Researcher: The target is large ribosomal subunit protein uL23 from Planctomycetota, possibly just one domain: MRDPRQIVLRPLLNEKGELLKQRVRAYPFEVAVSATKIEIRNAIEQIFDNVKVVAVRTMMRKGKMRRLRYKTGRTRHWKRALVFLSPDSTIDM

The starting binder is a nanobody: QVQLVESGGALVQPGGSLRLSCAASGFSLKNAKLRWYRQAPGKEREWVAGMAMSLGLASYEDSVKGRFTISRDDARNTVYLQMNSLKPEDTAVYYCNVEDGGNYWGQGTQVTVSS

The two are predicted to dock like this:
């Protein structure tokens, strides 16, 4: 098994993330691009105690457009995961 | 040499507050998994709360949610457990546990909540 810290990279802590947590108990993370939903579920359940994952949604996100001198480029694509927890589980984001 | 030292345990009245510390030496907490456990006399040690230090996120056992909060001070290599609205049922020895390649325990700090 890969190290869970190599699968789940960072929480996505913004106003949209807070609303998703409050409304639908969906917890957004940046994850390794190669990570499967199964790897993400297992990693979350290893990283946090007393947490049960009921679903994972993943989505590829485009990198941001950046201006470098006289040309425009796009940063690397990244993967977002929405991790849905059972009603009795919470992560304090 | 790896060491974990808990401190801050005391006698407090119900409804009171207390802050426990878990200070690490000999290794960095920055990417570890840190947990707080407690053990009342004659009972098994039970999980109370934890923090995935690499993500900066905590989780809590149901009976302490909203009352206990984990925080950290990376410069001091220390994690705190802020305990508010304390109840007699919170009386226990509190232990810090850290997992980072190995599994390390502190010696414990006594918390007593009594009138």
């Amino acid at each position: 098994m890969r190290d869970p810290r190599q699968i789940v990279l960072r929480p996505l802590l913004n106003e949209k993330g807070e609303l998703l947590k409050q409304r639908v108990r969906a917890y957004p993370f940046e994850v390794a691009v190669s990570a499967t939903k199964i790897e993400i579920r297992n990693a979350i359940e290893q990283i946090f105690d007393n947490v049960k994952v009921v679903a994972v949604r993943t989505m590829m996100r485009k990198g941001k457009m950046r201006r470098l001198r006289y040309k425009t480029g796009r940063t690397r694509h990244w993967k977002r995961a929405l991790v849905f927890l059972s009603p009795d589980s919470t992560i304090d984001m | 040499q790896v060491q974990l030292v808990e401190s801050g345990g005391a006698l407090v009245q119900p409804g009171g507050s207390l802050r426990l510390s878990c200070a690490a030496s000999g290794f960095s907490l920055k990417n570890a998994k840190l947990r707080w456990y407690r053990q009342a006399p004659g009972k098994e040690r039970e999980w109370v709360a934890g923090m995935a230090m690499s993500l900066g996120l905590a989780s809590y056992e149901d009976s302490v949610k909203g009352r206990f909060t984990i925080s950290r001070d990376d410069a001091r290599n220390t994690v705190y457990l802020q305990m508010n609205s304390l109840k007699p049922e919170d009386t226990a020895v509190y232990y810090c546990n850290v997992e980072d390649g190995g599994n390390y325990w502190g010696q414990g700090t006594q918390v007593t909540v009594s009138s």

Where does it sit?

Modeller: On a hydrophobic patch formed by the target's V8, P11, F29, I47, F48, I91 and M93, bordered by R5, D49 and D92. The binder's CDR2 covers the patch, while CDR1 reaches R5 and D49. Numbering is sequential along each chain, with no antibody scheme. All structures and binding outcomes here are computed, not measured.

Researcher: Taking the start as the reference, what does the binder substitution S54N do?

Modeller: S54, in CDR2, only grazes the target's R5. The mutant comes out ahead in the prediction and becomes the reference. N54 rests against R5, probably helped by its longer reach, and the binder's K33 gains a hydrogen bond to the target's I47 backbone.

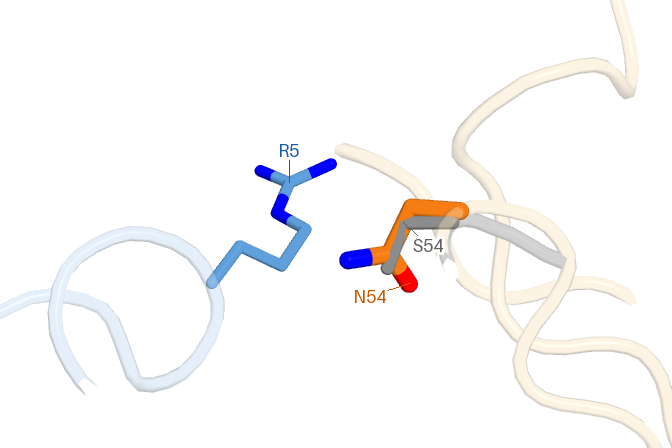
S54N beside the target's R5, with the old side chain gray, the new one orange and target residues blue. The close-ups each come from a single predicted structure, whose polar contacts are dashed; the text counts only contacts that most of the models share.

Researcher: What about N54Q, L55I and A58E together?

Modeller: N54 meets the target's R5, L55 lies on P11, I47 and F48, and A58 makes a backbone-to-backbone hydrogen bond with D92. This mutant scores far below the reference. No reliable pose emerges, so the contacts cannot tell us which substitution is responsible.

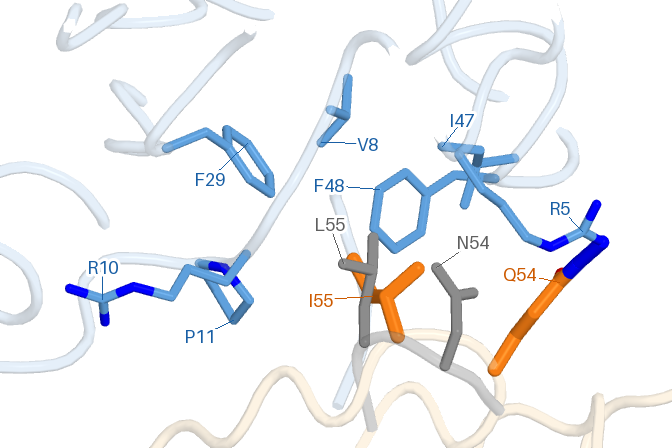
L55I and N54Q with target residues including R5, P11, I47 and F48.

Researcher: And L55F alone?

Modeller: It replaces the leucine on the target's P11, I47 and F48, and is strongly disfavored by the calculation. F55 keeps those contacts and adds V8, L9 and R10, while the binder's L57 loses the target's F29. The ring may disturb its neighbor, but the contacts don't explain so large a drop.

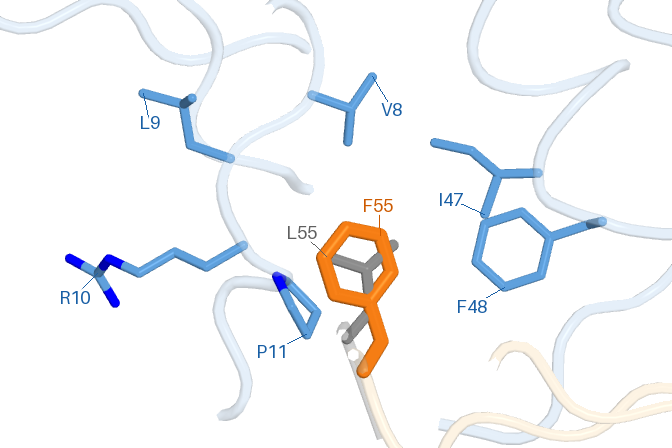
L55F with the target's V8, L9, R10, P11, I47 and F48.

Researcher: How do R35K, N54F and L57Y fare?

Modeller: R35, in CDR1, forms a salt bridge with the target's D49. N54 touches R5, and L57 sits among P11, F29, F48, I91 and M93. The mutant ranks far worse, with no dependable pose. Two added rings might crowd the interface, though no substitution is isolated.

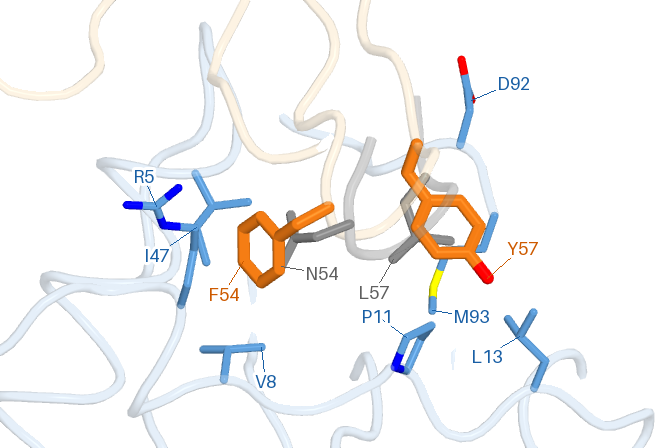
L57Y and N54F with target residues including R5, P11, I47 and M93.

Researcher: Suppose we combine N31D, L55F and S59N.

Modeller: N31 has a backbone hydrogen bond to the target's R5, L55 covers P11, I47 and F48, and S59 brushes F48, D49 and T90. The combination scores above the reference and replaces it. D31 keeps the bond, F55 spreads over the target's V8 to P11 and I47, and N59 hydrogen-bonds to the D49 backbone. That comes despite losing the binder's W47 hydrogen bond to D49, D100 salt bridge to R5 and L57 contact with F29. Since L55F alone was disfavored, N31D, S59N or both presumably make the difference, perhaps through the new bond or a negative charge near R5.

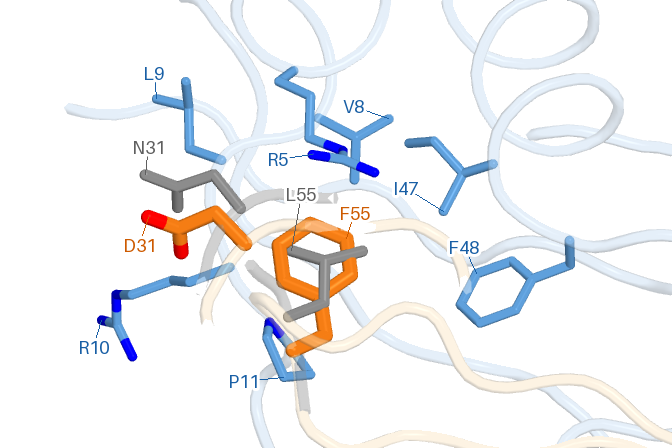
L55F and N31D with target residues including R5, V8, P11 and I47.

Researcher: What happens with R35Q, L57M and N59T?

Modeller: R35 pairs with the target's D49, N59 bonds to that residue's backbone, and L57 touches P11, F48, I91 and M93. The mutant falls behind in the prediction. M57 adds the target's F29, and T59 keeps the backbone bond while touching F48 and I91, but Q35 hardly reaches D49. The lost salt bridge may outweigh the extra packing.

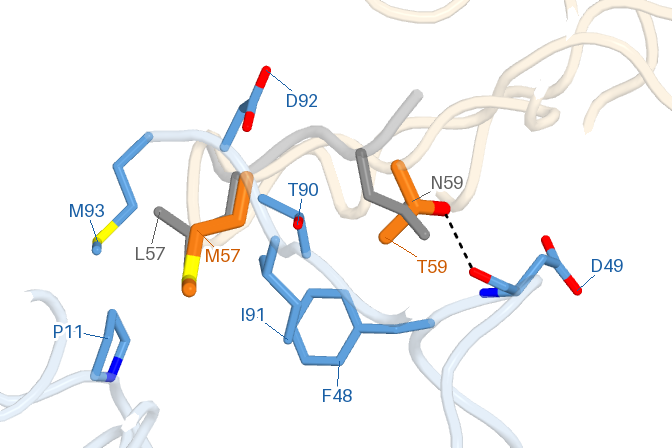
L57M and N59T with target residues including P11, F48, D49 and I91.

Researcher: And R35G by itself?

Modeller: That removes the arginine paired with the target's D49, and it ranks worse. Glycine makes almost no contact there. The binder's A52 and F55 pick up the target's F48, and its W47 regains a hydrogen bond to D49, but apparently these cannot replace the charge pair.

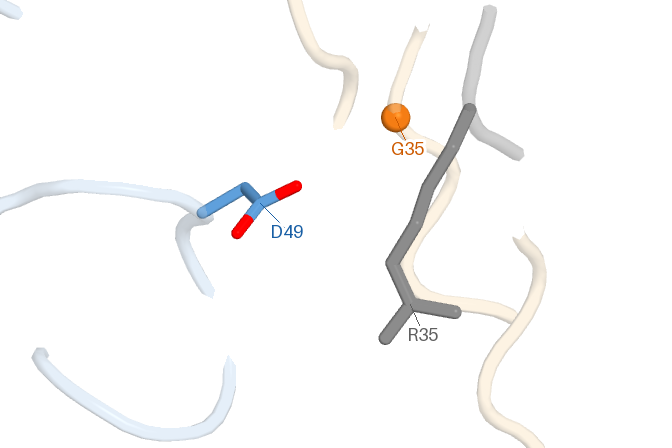
R35G beside the target's D49.

Researcher: How about S28T, N54W and G56N?

Modeller: S28 and G56 have no consistent contact with the target, and N54 leans on its R5. The calculation favors this mutant, which becomes the reference. W54 touches both R5 and I47 of the target, and the binder's L57 recovers F29, though K33 loses a hydrogen bond to the target's Q46 backbone. T28 and N56 still make no lasting contact. Tryptophan is the likeliest contributor, as its broad ring suits both arginine and a hydrophobic neighbor, but it isn't isolated here.

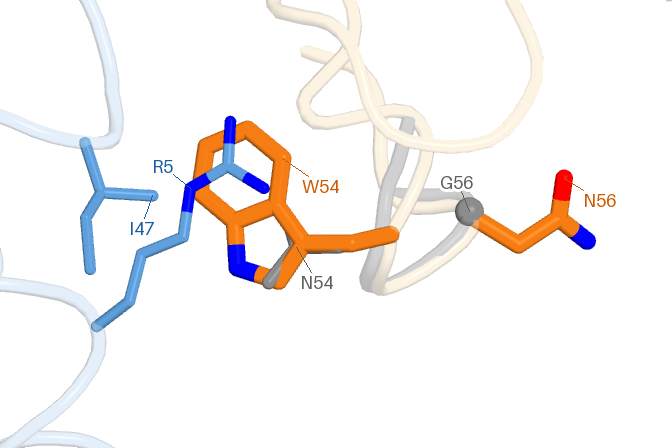
N54W and G56N with the target's R5 and I47.

Researcher: What do W54F, A58P and N59S give?

Modeller: W54 spans the target's R5 and I47, while A58 and N59 bond to the backbones of D92 and D49. The mutant comes out far behind in the prediction and has no trustworthy pose. A smaller ring, a stiffer backbone or a shorter polar side chain could each contribute.

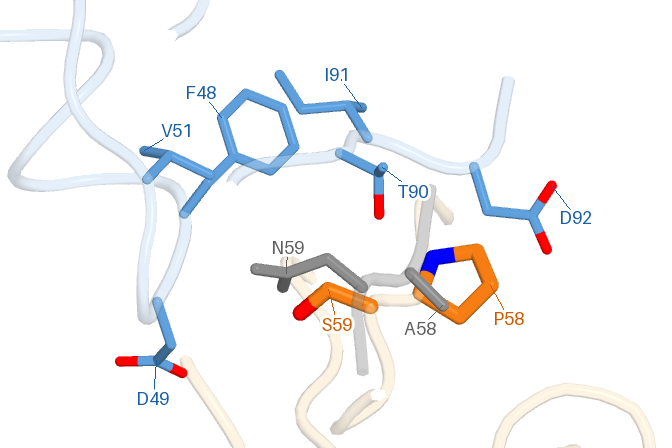
N59S and A58P with target residues including F48, D49 and D92.

Researcher: And R35L, L57I and A58P?

Modeller: R35 holds the target's D49, L57 fills the hydrophobic patch, and A58 bonds to the D92 backbone. This one scores far below the reference. P58 keeps that bond, but L35 touches D49 without a salt bridge, and I57 loses the target's F29 and I91. The binder's Y60 also leaves D92. Lost charge pairing and poorer packing plausibly add up.

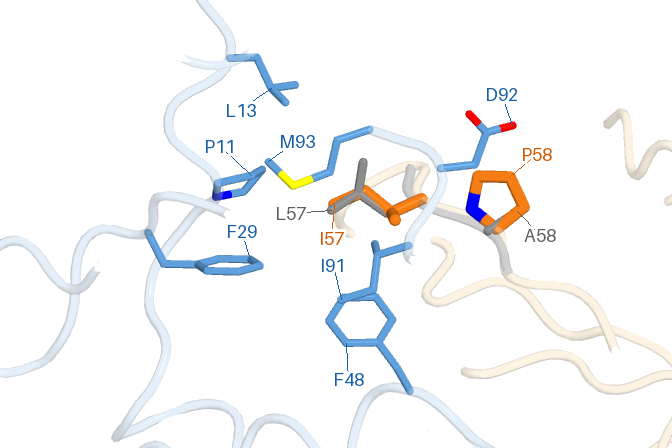
L57I and A58P with target residues including P11, F29, I91 and D92.

Researcher: What of D31N, K33L and L57Y?

Modeller: D31's backbone bonds to the target's R5. K33 forms a salt bridge with D49 and a hydrogen bond to the I47 backbone, and L57 occupies the patch. The mutant is heavily disfavored by the calculation, and its placement is uncertain. Leucine can make neither of the lysine's bonds, which may be part of the cause.

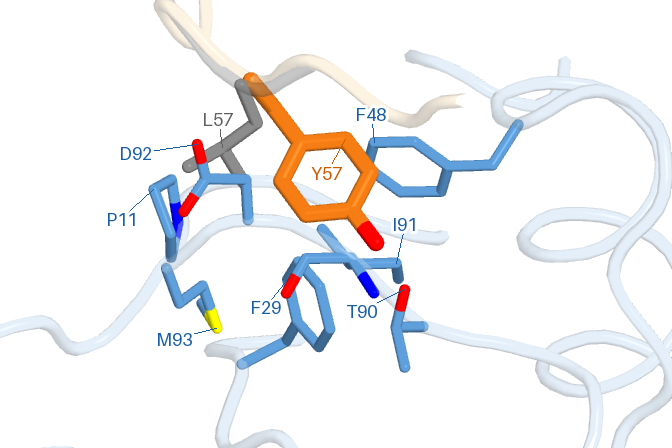
L57Y laid onto the earlier design's pose, with target residues including P11, F29, F48 and M93.

Researcher: Consider K33N, L57Q and A58Y.

Modeller: K33 engages the target's I47 and D49, L57 the patch, and A58 the D92 backbone. The mutant ranks worse, and it adopts a different pose. N33 just skims the target's L9, Q57 hydrogen-bonds to R5, and Y58 has no stable partner. Losing both a charge and a hydrophobic anchor probably undermines the original arrangement.

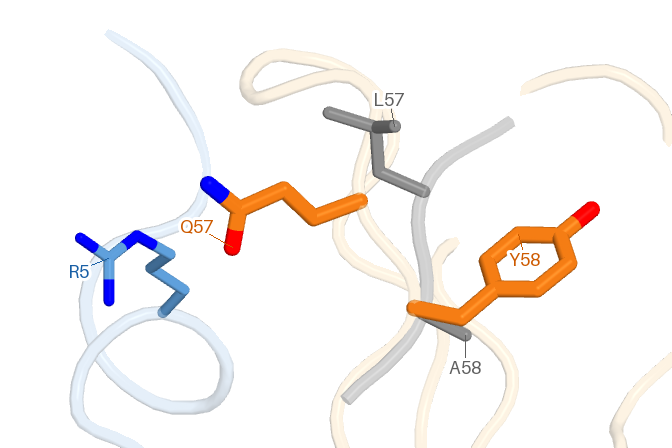
L57Q and A58Y near the target's R5, with the old binder laid onto the new pose.

Researcher: What does F55D do?

Modeller: F55 covers the target's V8, L9, R10, P11 and I47. The mutant lands far behind in the prediction, without a credible pose. Although R10 is nearby, this surface is mostly nonpolar, and burying a carboxylate against it is probably costly.

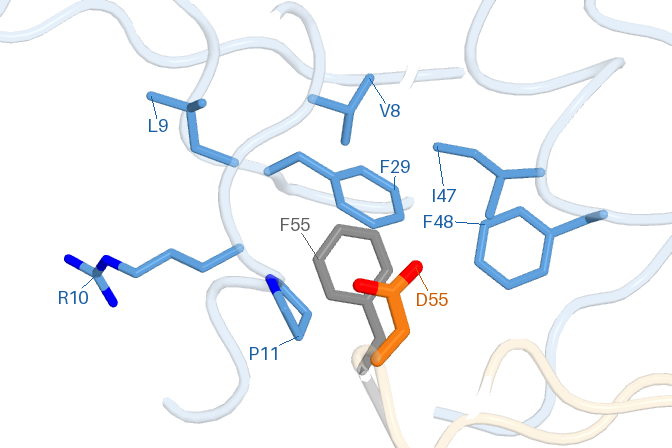
F55D laid onto the earlier design's pose, with target residues including V8, R10, P11 and I47.

Researcher: And R35M, F55L and L57Y together?

Modeller: R35 pairs with the target's D49, while F55 and L57 share the patch. The mutant scores below the reference. L55 stays on the patch, and Y57 reaches the target's Y27 and hydrogen-bonds to K21, but leaves P11. M35 scarcely meets D49, and the binder's Y60 and K65 lose the target's D92 and T90, respectively. The new contacts seem not to repay those losses.

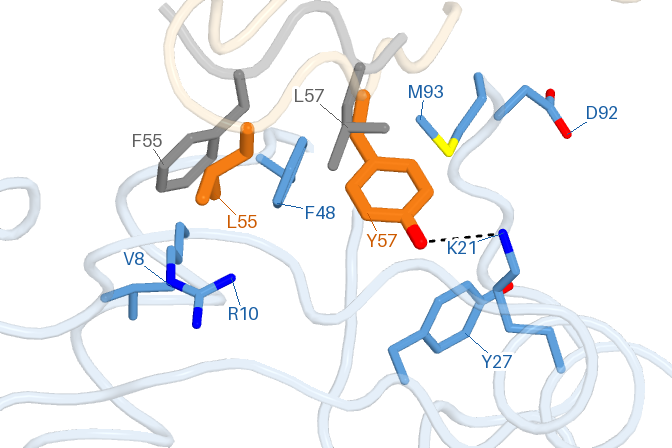
L57Y and F55L with target residues including V8, K21, Y27 and F48.

Researcher: How do R35E, L57Y and N59Y compare?

Modeller: R35 and N59 both engage the target's D49, and L57 sits in the patch. The calculation strongly disfavors the mutant and finds no convincing pose. Glutamate would put like charges together at D49, and the tyrosines add bulk, but their effects cannot be separated.

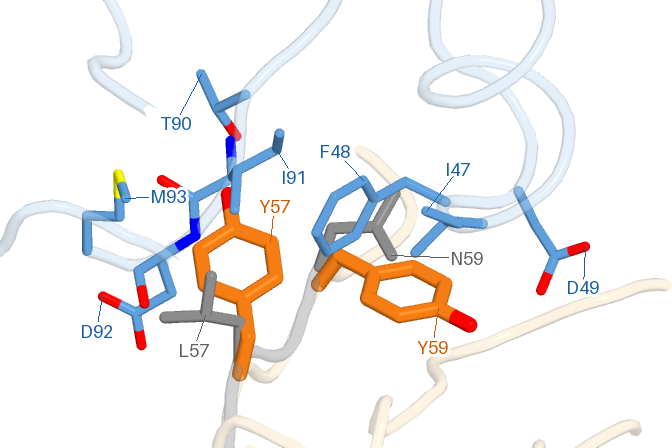
L57Y and N59Y laid onto the earlier design's pose, with target residues including F48, D49 and I91.

Researcher: What about L57F alone?

Modeller: L57 touches the target's P11, F29, F48, I91 and M93. The mutant ranks far worse. F57 keeps all those contacts and adds L13, so lost contact is no explanation. The rigid ring may simply fit this space less comfortably than leucine.

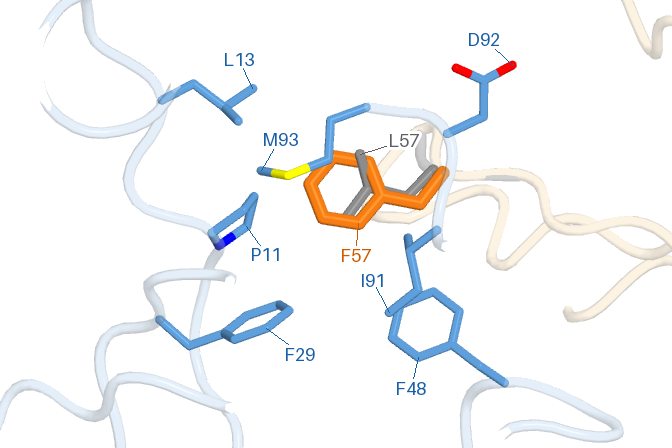
L57F with target residues including P11, L13, F29, F48 and M93.

Researcher: And R35T, L57V and N59Y?

Modeller: R35 supplies a salt bridge to the target's D49, N59 bonds to its backbone, and L57 packs the patch. This mutant scores far below the reference, with no well-defined pose. Threonine cannot form the salt bridge and valine may be too short, though neither is tested separately.

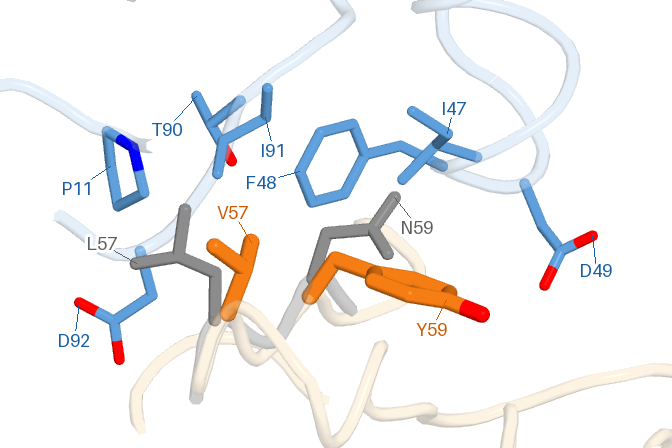
L57V and N59Y laid onto the earlier design's pose, with target residues including P11, F48, D49 and I91.

Researcher: What does W54D change?

Modeller: W54 lies against the target's R5 and I47. The substitution is disfavored by the calculation. D54 forms a salt bridge with R5 but gives up I47, while the binder's D31 loses its bond to R5 and L57 loses the target's F29. Broad packing appears to be worth more here than an added charge pair.

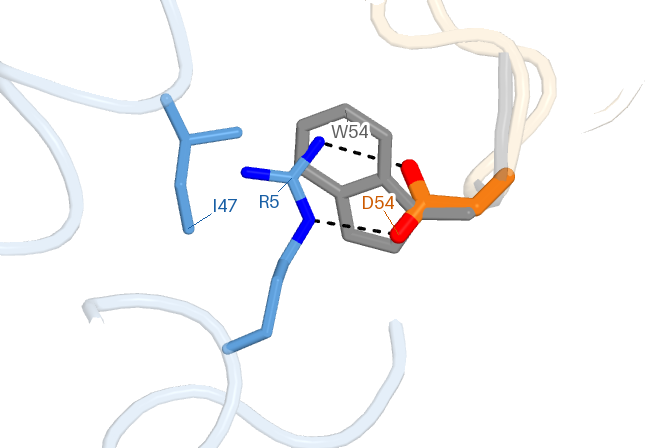
W54D with the target's R5 and I47.

Researcher: Which design is best overall?

Modeller: The one carrying S28T, N31D, S54W, L55F, G56N and S59N. It ranks far better than the start, and its predicted interface is confident: QVQLVESGGALVQPGGSLRLSCAASGFTLKDAKLRWYRQAPGKEREWVAGMAMWFNLANYEDSVKGRFTISRDDARNTVYLQMNSLKPEDTAVYYCNVEDGGNYWGQGTQVTVSS

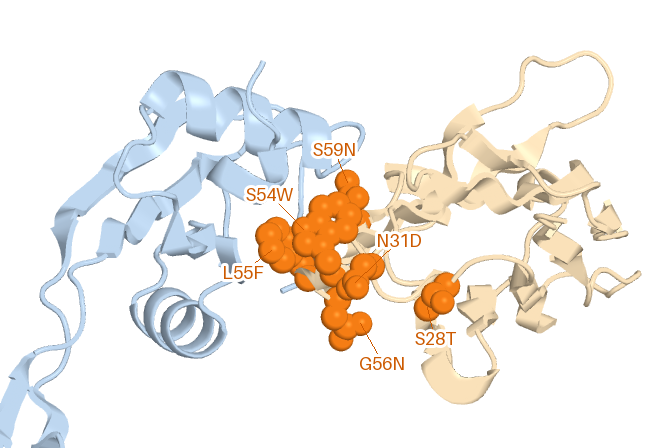
The final complex, target pale blue and binder pale orange, with side chains that differ from the start as orange spheres.

Researcher: So what does this target want from a binder?

Modeller: The predictions favor a well-fitted hydrophobic CDR2 with polar anchors around it. On the binder, that means leucine at 57 among the target's P11, F29, F48, I91 and M93, and tryptophan at 54 across R5 and I47. Position 55 wants a hydrophobic side chain, with phenylalanine favored only alongside D31 and N59.

The target's D49 is best met by the binder's positive K33 and R35, with N59 bonding to its backbone. The favored design also keeps the binder's A58 and Y60 against the target's D92, and K65 bonded to D88 and T90.

The calculations argue against removing the positive charges facing D49, putting aspartate at binder positions 54 or 55, or replacing L57. Every mutant altering that leucine loses ground, although only phenylalanine is tested alone. Extra contacts by themselves do not ensure better predicted binding.